# Side-chain replacements in a minibinder against CheD

The target is the probable chemoreceptor glutamine deamidase CheD from Actinomycetota.

Target sequence: MLQNETARGIGGEDPPVVLVSTGEFAIADHPSVLLTPALGSCVGVAIWDAVRMRGALAHVMLPSPGVALKDGNPDRFATVVLPKMVALLGEGLVLKRFVAKIAGGAAMFKGDTQMASIGDRNVEEVKKQLALLRVPVIAEDTGGSHARTMEFHLDTGLVVVRSYLYGIREL

Starting binder sequence: SRARRTIAELQALARRLRKLHRKAKRAVEDATARGAPKGEIRSLMSLQTSVSLALGAVEVNIYLREEALQ

Modelled complex:
């Protein structure tokens, strides 16, 4: 009879869940699920290699370091983390056939124009970097004014985006 | 100047929030490893998420203030 139809659950007896926190990234193989909560203006970037069932998830906070930002984790910047992720994911490969799905980039604070625009700036820089790295974005759930949680299932490439306001979306 | 003092205060706050974030992350990891009830794990993850959101807001604020001084 059918077995283990829920093997990809979170926090159970099912596949391991790897939590990706703010400004971090992780690389994993199937059957892992990569999970990143708290995407307000930040952008979650999932990059998948279907052949190996291997991928990476980044929680991008800011577009680029600028001139003087030396404090904190450099992986929080799109221009730093995305080339790093693609290089690491591509180690040992002659050809890279990666695809990306992204979520987040909301305008959480309507009363401050610069704060309100940072989500769009993040989405813009993420797309620019992925284009430069020749990783097509094949699905997205970006913008709006709400927080999201992003799950990335490495065995299938499925991305599940959860929000209080809109429930569940599959990418 | 006043603008630079504000940035320094936000940077100090960010450092404290990074410490709190590491502690919250460790608490989720520890509860998961010992097989704690799912309700307890969800509560700890909610706390981690709240700290993450606060840290993100402070980090973005610092970023925009530094940018304005350039």
């Amino acid at each position: 009879m059918l077995q283990n139809e829920t093997a990809r659950g979170i926090g159970g007896e099912d596949p391991p869940v790897v939590l990706v926190s703010t400004g971090e990234f992780a690389i994993a193989d199937h059957p892992s699920v990569l999970l990143t909560p708290a995407l307000g203006s930040c952008v979650g970037v999932a990059i998948w290699d279907a052949v190996r069932m291997r991928g990476a998830l980044a929680h991008v906070m800011l577009p680029s370091p600028g001139v003087a930002l030396k404090d904190g984790n450099p992986d929080r910047f799109a221009t730093v983390v995305l080339p790093k992720m693609v290089a690491l994911l591509g180690e040992g490969l002659v050809l890279k056939r990666f695809v990306a799905k992204i979520a987040g980039g909301a305008a959480m604070f309507k009363g401050d124009t610069q704060m309100a625009s940072i989500g769009d700036r993040n989405v813009e820089e993420v797309k620019k970097q992925l284009a430069l790295l020749r990783v097509p974005v094949i699905a997205e759930d970006t913008g709006g004014s709400h927080a999201r949680t992003m799950e990335f299932h490495l065995d299938t490439g499925l991305v599940v985006v959860r929000s209080y306001l809109y429930g569940i979306r599959e990418l | 100047s006043r603008a630079r003092r504000t940035i320094a205060e936000l940077q100090a706050l960010a450092r404290r929030l990074r410490k709190l974030h590491r502690k919250a992350k460790r608490a989720v990891e520890d509860a998961t490893a010992r097989g704690a009830p799912k309700g307890e794990i969800r509560s700890l993850m909610s706390l981690q998420t709240s700290v993450s959101l606060a840290l993100g807001a402070v980090e973005v604020n610092i970023y925009l203030r530094e940018e304005a001084l350039q």

All structures and binding changes described here are computed predictions, not experimental observations.

## p.Glu59Phe

Glu59, in the binder's second helix, rests against the target's Met61 and forms a salt bridge with its Arg76. For the p.Glu59Phe mutant, binding is predicted to be far worse. The ring contacts the target's Met61, Leu69 and Arg76, but cannot pair with a charge. Losing the salt bridge probably costs more than the added packing returns, and Glu59 stays.

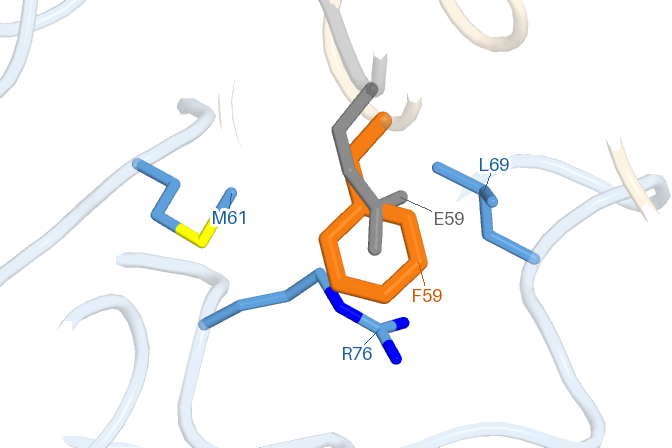
p.Glu59Phe beside the target's Met61, Leu69 and Arg76, with the old side chain gray, the new one orange and target residues blue. The close-ups each come from a single predicted structure, whose polar contacts are dashed; only those that persist from model to model count as bonds in the text.

## p.Val60Ala

The binder's neighboring Val60 packs against the target's Met115 and Ile118. What p.Val60Ala does in the model is boost binding. Alanine keeps both contacts, while the binder's Ser52 gains a hydrogen bond to the target's Thr22 and its Ala57 reaches the target's Phe109. A smaller side chain may let the helix settle more comfortably. This mutant becomes the parent sequence.

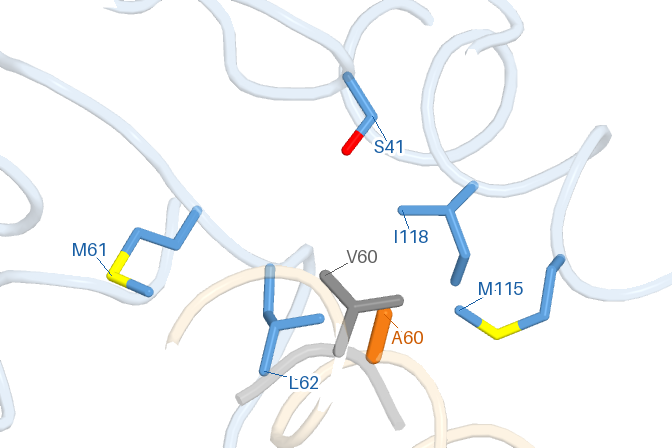
p.Val60Ala with the target's Met61, Met115 and Ile118.

## p.Thr49Glu

Earlier in the second helix, Thr49 lies against Ala38 in a target loop. If the binder takes on p.Thr49Glu, its engagement with the target will likely be impaired. Glutamate touches the target's Pro37 and Ala38, but the binder's Gln48 loses its hydrogen bond to the target's Ser21. This nonpolar patch offers a carboxylate no partner, which may explain the loss. Thr49 is retained.

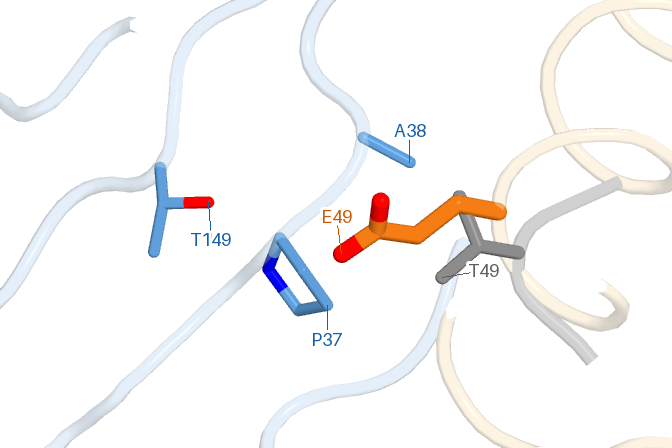
p.Thr49Glu near the target's Pro37 and Ala38.

## p.Glu59Asp/p.Leu64Ile

In the parent sequence, Glu59 contacts the target's Leu69 and pairs with Arg76, while Leu64 meets the target's Gln114, Met115 and Ile118. Next to that parent, the double mutant is predicted to bind worse. Asp59 keeps the salt bridge but packs less against Arg76, and Ile64 keeps leucine's partners. The binder's Arg15 also loses its salt bridge to the target's Asp71. This mutant cannot separate the two replacements' effects, and neither is kept.

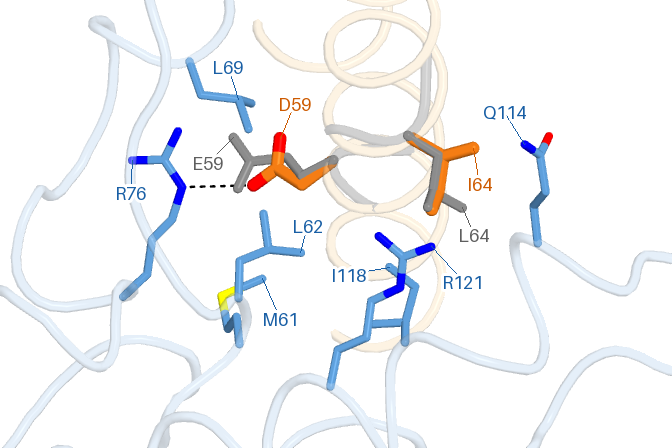
p.Glu59Asp/p.Leu64Ile with the target's Leu69, Arg76, Gln114 and Ile118.

## p.His21Arg

His21, in the binder's first helix, only grazes the target's Ser21. In the modelled complex, p.His21Arg is an affinity-enhancing change. Arginine hydrogen-bonds to the backbone of the target's Thr22, and the binder's Met45 picks up the target's Pro37. The gain could come from these contacts or simply from removing an ill-fitting histidine. Arg21 joins Ala60 in the parent sequence.

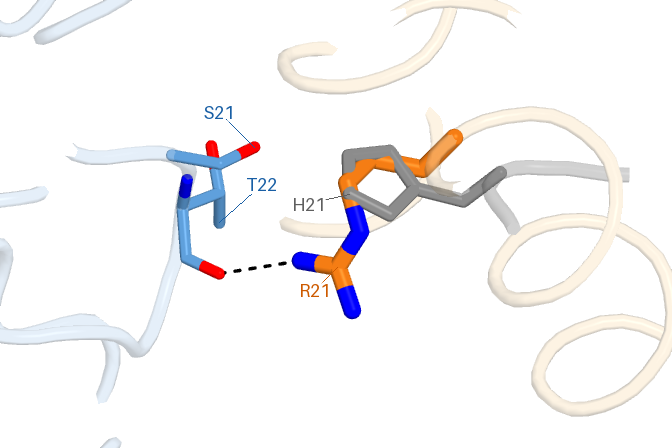
p.His21Arg beside the target's Ser21 and Thr22.

## p.Leu53Phe

Leu53, in the binder's second helix, packs against the target's Ala38. The thing to know about p.Leu53Phe is that it weakens the predicted interaction. The ring still meets Ala38, but the binder's Met45, Gln48 and Thr49 lose their contacts with the target's Pro37, Ser21 and Ala38, respectively. In this background, the extra bulk seems to unseat the preceding turns of helix. The parent sequence stands.

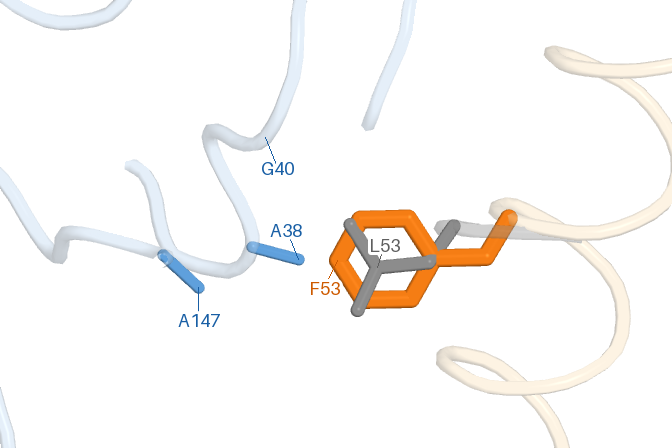
p.Leu53Phe with the target's Ala38, Gly40 and Ala147.

## p.Glu67Asp

Near the end of the binder, Glu67 forms a salt bridge with the target's Arg121. For p.Glu67Asp, computed binding is much poorer. The bridge survives, yet the binder's Met45, Leu55 and Ala57 all lose packing. Perhaps the shorter acid reaches Arg121 only by pulling the helix out of place. Glu67 stays.

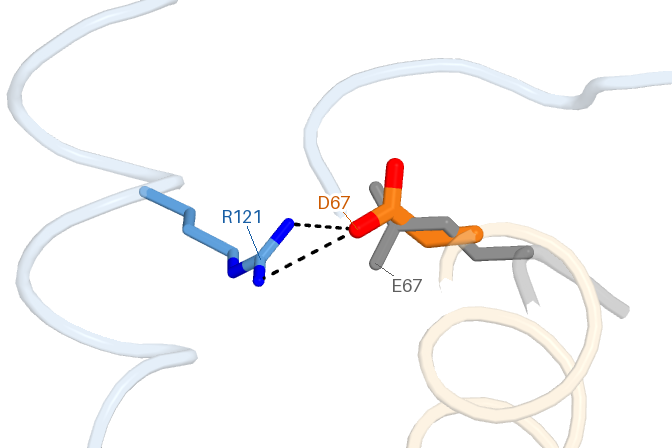
p.Glu67Asp facing the target's Arg121.

## p.Glu59Asp

The binder's Glu59 now packs against the target's Met61 and Arg76 and still pairs with the latter. What p.Glu59Asp does alone is leave predicted binding about as it was. Aspartate preserves all these contacts, suggesting that charge matters more than length here. That casts some suspicion on Ile64 in the earlier pair, although the parent differed. With nothing gained, Glu59 remains.

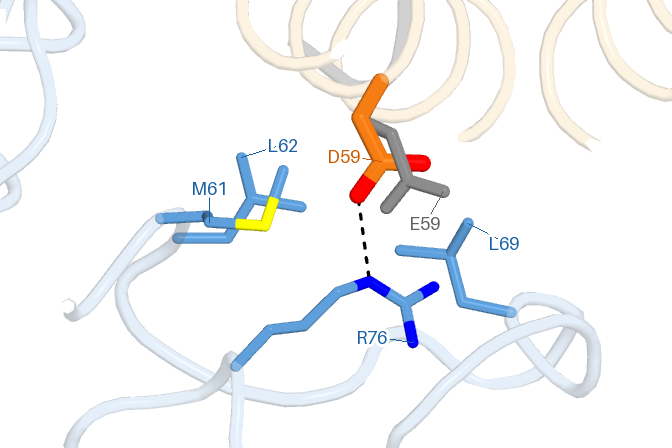
p.Glu59Asp with the target's Met61 and Arg76.

## p.Thr49Glu in the Arg21 background

The binder's Thr49 still rests on the target's Ala38. If this parent takes on p.Thr49Glu, its engagement will likely be severely impaired. Glutamate keeps the Ala38 contact, but the binder's Met45 leaves the target's Pro37, and its Ala60 and Leu64 leave the target's Met115. Again, a long, charged side chain appears ill suited to this loop, and the replacement is dropped.

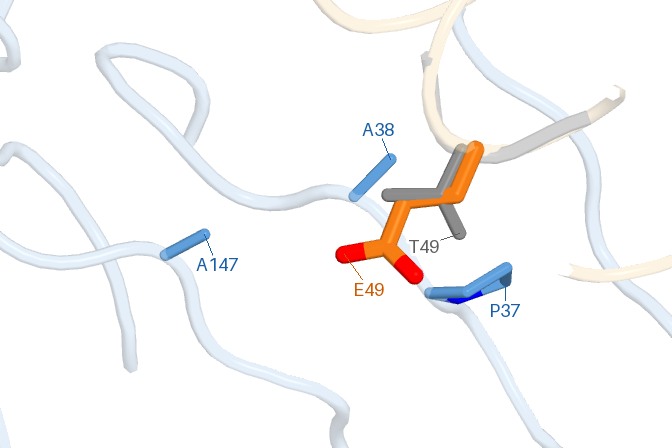
p.Thr49Glu beside the target's Pro37, Ala38 and Ala147.

## p.Met45Phe/p.Glu59Asp

In the binder's second helix, Met45 touches the target's Pro37, and Glu59 meets its Met61 and Arg76. Compared with the parent sequence, this mutant is expected to bind worse. Phe45 adds the target's Leu19, while Asp59 keeps its salt bridge but shifts its packing to the target's Leu69. The binder's Arg15, Thr49 and Leu55 lose contacts. Since Asp59 alone is tolerated, the ring or the combination is the likely cause. Neither replacement is carried forward.

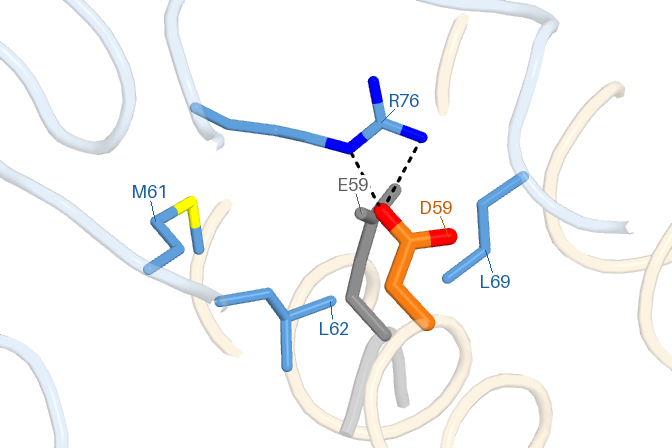
The p.Glu59Asp replacement with the target's Met61, Leu69 and Arg76.

## p.Ala33Ile/p.Glu59Asp

Ala33, in the binder's first helix, has no lasting target contact, whereas Glu59 engages the target's Met61 and Arg76. In the modelled complex, this pair is an affinity-reducing change. Ile33 gains no steady contact, Asp59 keeps its bridge but packs against the target's Leu69, and the binder's Met45 and Leu55 lose packing. The contacts do not reveal how Ile33 might contribute. The parent sequence is unchanged.

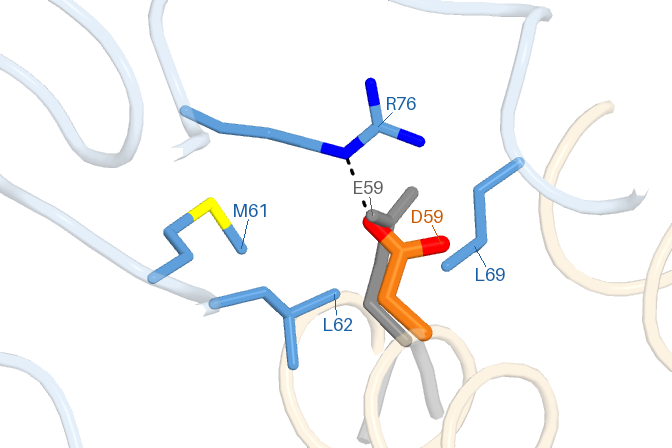
The p.Glu59Asp replacement near the target's Met61, Leu69 and Arg76.

## p.Arg21Asp

The binder's Arg21 hydrogen-bonds to the backbone of the target's Thr22. The point about p.Arg21Asp is that it leaves the predicted interaction essentially alone. Aspartate merely brushes the target's Ser21 and Thr22, so neither that bond nor a positive charge seems essential. The earlier gain may owe more to histidine's removal. Arg21 is retained.

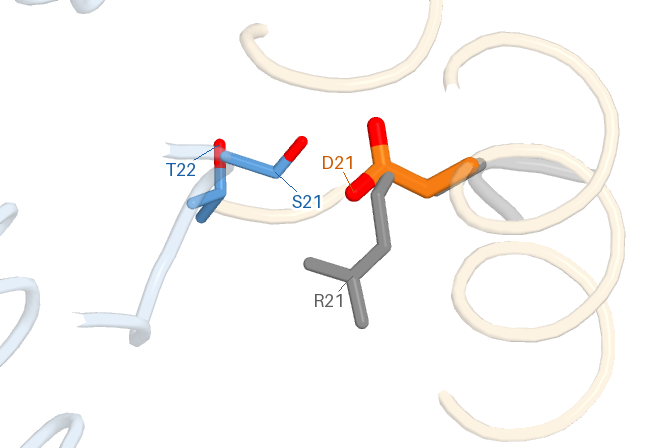
p.Arg21Asp beside the target's Ser21 and Thr22.

## p.Ile7Val

Early in the binder's first helix, Ile7 makes glancing contact with the target's Ala68. The p.Ile7Val mutant is predicted to bind about the same. Valine is just as peripheral, so trimming one carbon probably removes little. Ile7 stays.

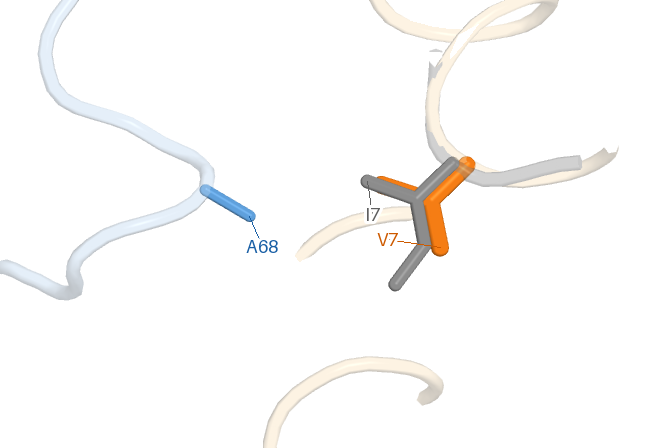
p.Ile7Val near the target's Ala68.

## p.Leu53Phe/p.Gly56Gln

The binder's Leu53 packs against the target's Ala38, and Gly56, one turn along, scarcely reaches the target's Met61. What this pair does in the model is improve binding. Phe53 contacts the target's Ala38 and Ala147. Gln56 hydrogen-bonds to the target's Thr22, His59 and Ala38 backbone, and packs against Cys42. Its amide, both donor and acceptor, seems to fill a polar pocket that glycine leaves empty. Because Phe53 alone is unfavorable, Gln56 likely drives the gain, though it is not tested without the ring. Both enter the parent sequence.

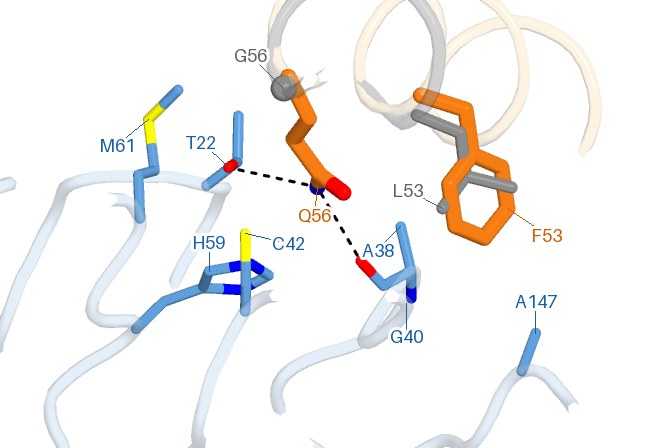
p.Leu53Phe/p.Gly56Gln with the target's Thr22, Ala38, Cys42, His59 and Ala147.

## p.Gln56Lys

The binder's Gln56 links the target's Thr22, Ala38, Cys42 and His59. If the binder takes on p.Gln56Lys, its engagement will likely be greatly impaired. Lysine instead hydrogen-bonds to the target's Ser41 and packs against Met61. The binder shifts, breaking the salt bridges from its Arg15 and Arg21 to the target's Asp71 and Glu24. Charged and unable to accept hydrogen bonds, lysine apparently cannot reproduce the amide's network. Gln56 stays.

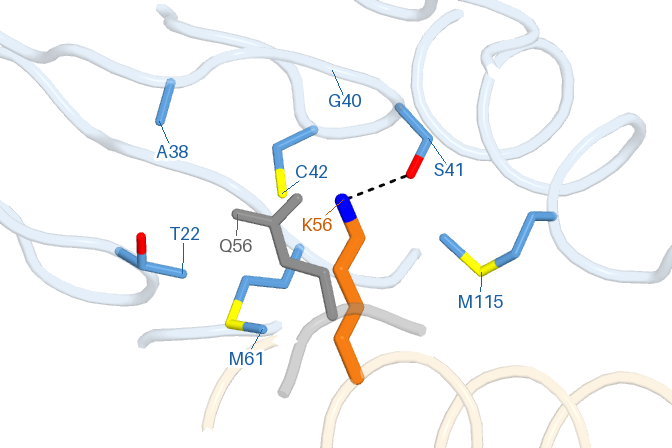
p.Gln56Lys among the target's Thr22, Ala38, Ser41, Cys42 and Met61.

## The resulting binder

The best design carries p.His21Arg/p.Leu53Phe/p.Gly56Gln/p.Val60Ala. It is predicted to bind far better than the starting design, with a confidently modelled interface.

Final binder sequence: SRARRTIAELQALARRLRKLRRKAKRAVEDATARGAPKGEIRSLMSLQTSVSFALQAVEANIYLREEALQ

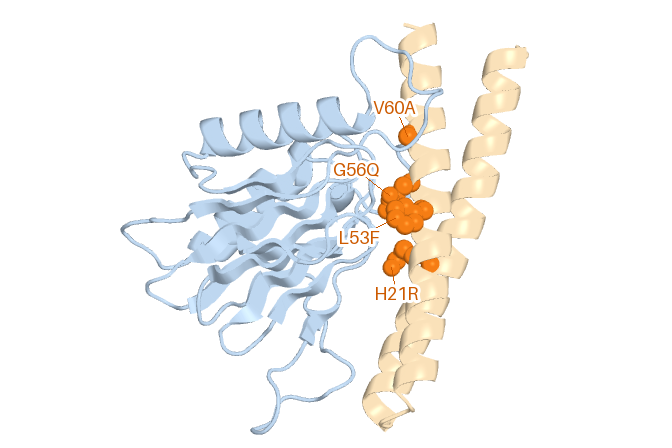
The final complex, with the target pale blue, the binder pale orange and side chains that differ from the start as orange spheres.

## What the predictions favor

The binder's second helix carries most of the interface. The predictions favor glutamine at 56 for the pocket around the target's Thr22 and His59, and small alanine at 60 against the target's Ile118. The target's arginines call for acids: glutamate or aspartate at binder position 59 for Arg76, and the longer glutamate at 67 for Arg121. Compact, uncharged Thr49 suits the target's Ala38, while Phe53 is supported only alongside Gln56.

The binder's Met45, Tyr63 and Leu64 supply hydrophobic packing, and its Arg15 and Lys25 pair with the target's Asp71 and Glu24. Binder position 21 accepts arginine or aspartate, and position 7 isoleucine or valine.

The predictions argue against glutamate at 49, lysine at 56, phenylalanine at 59 and aspartate at 67. They also caution against judging a replacement by its own contacts, since several unfavorable mutants keep those while losing others along the helix.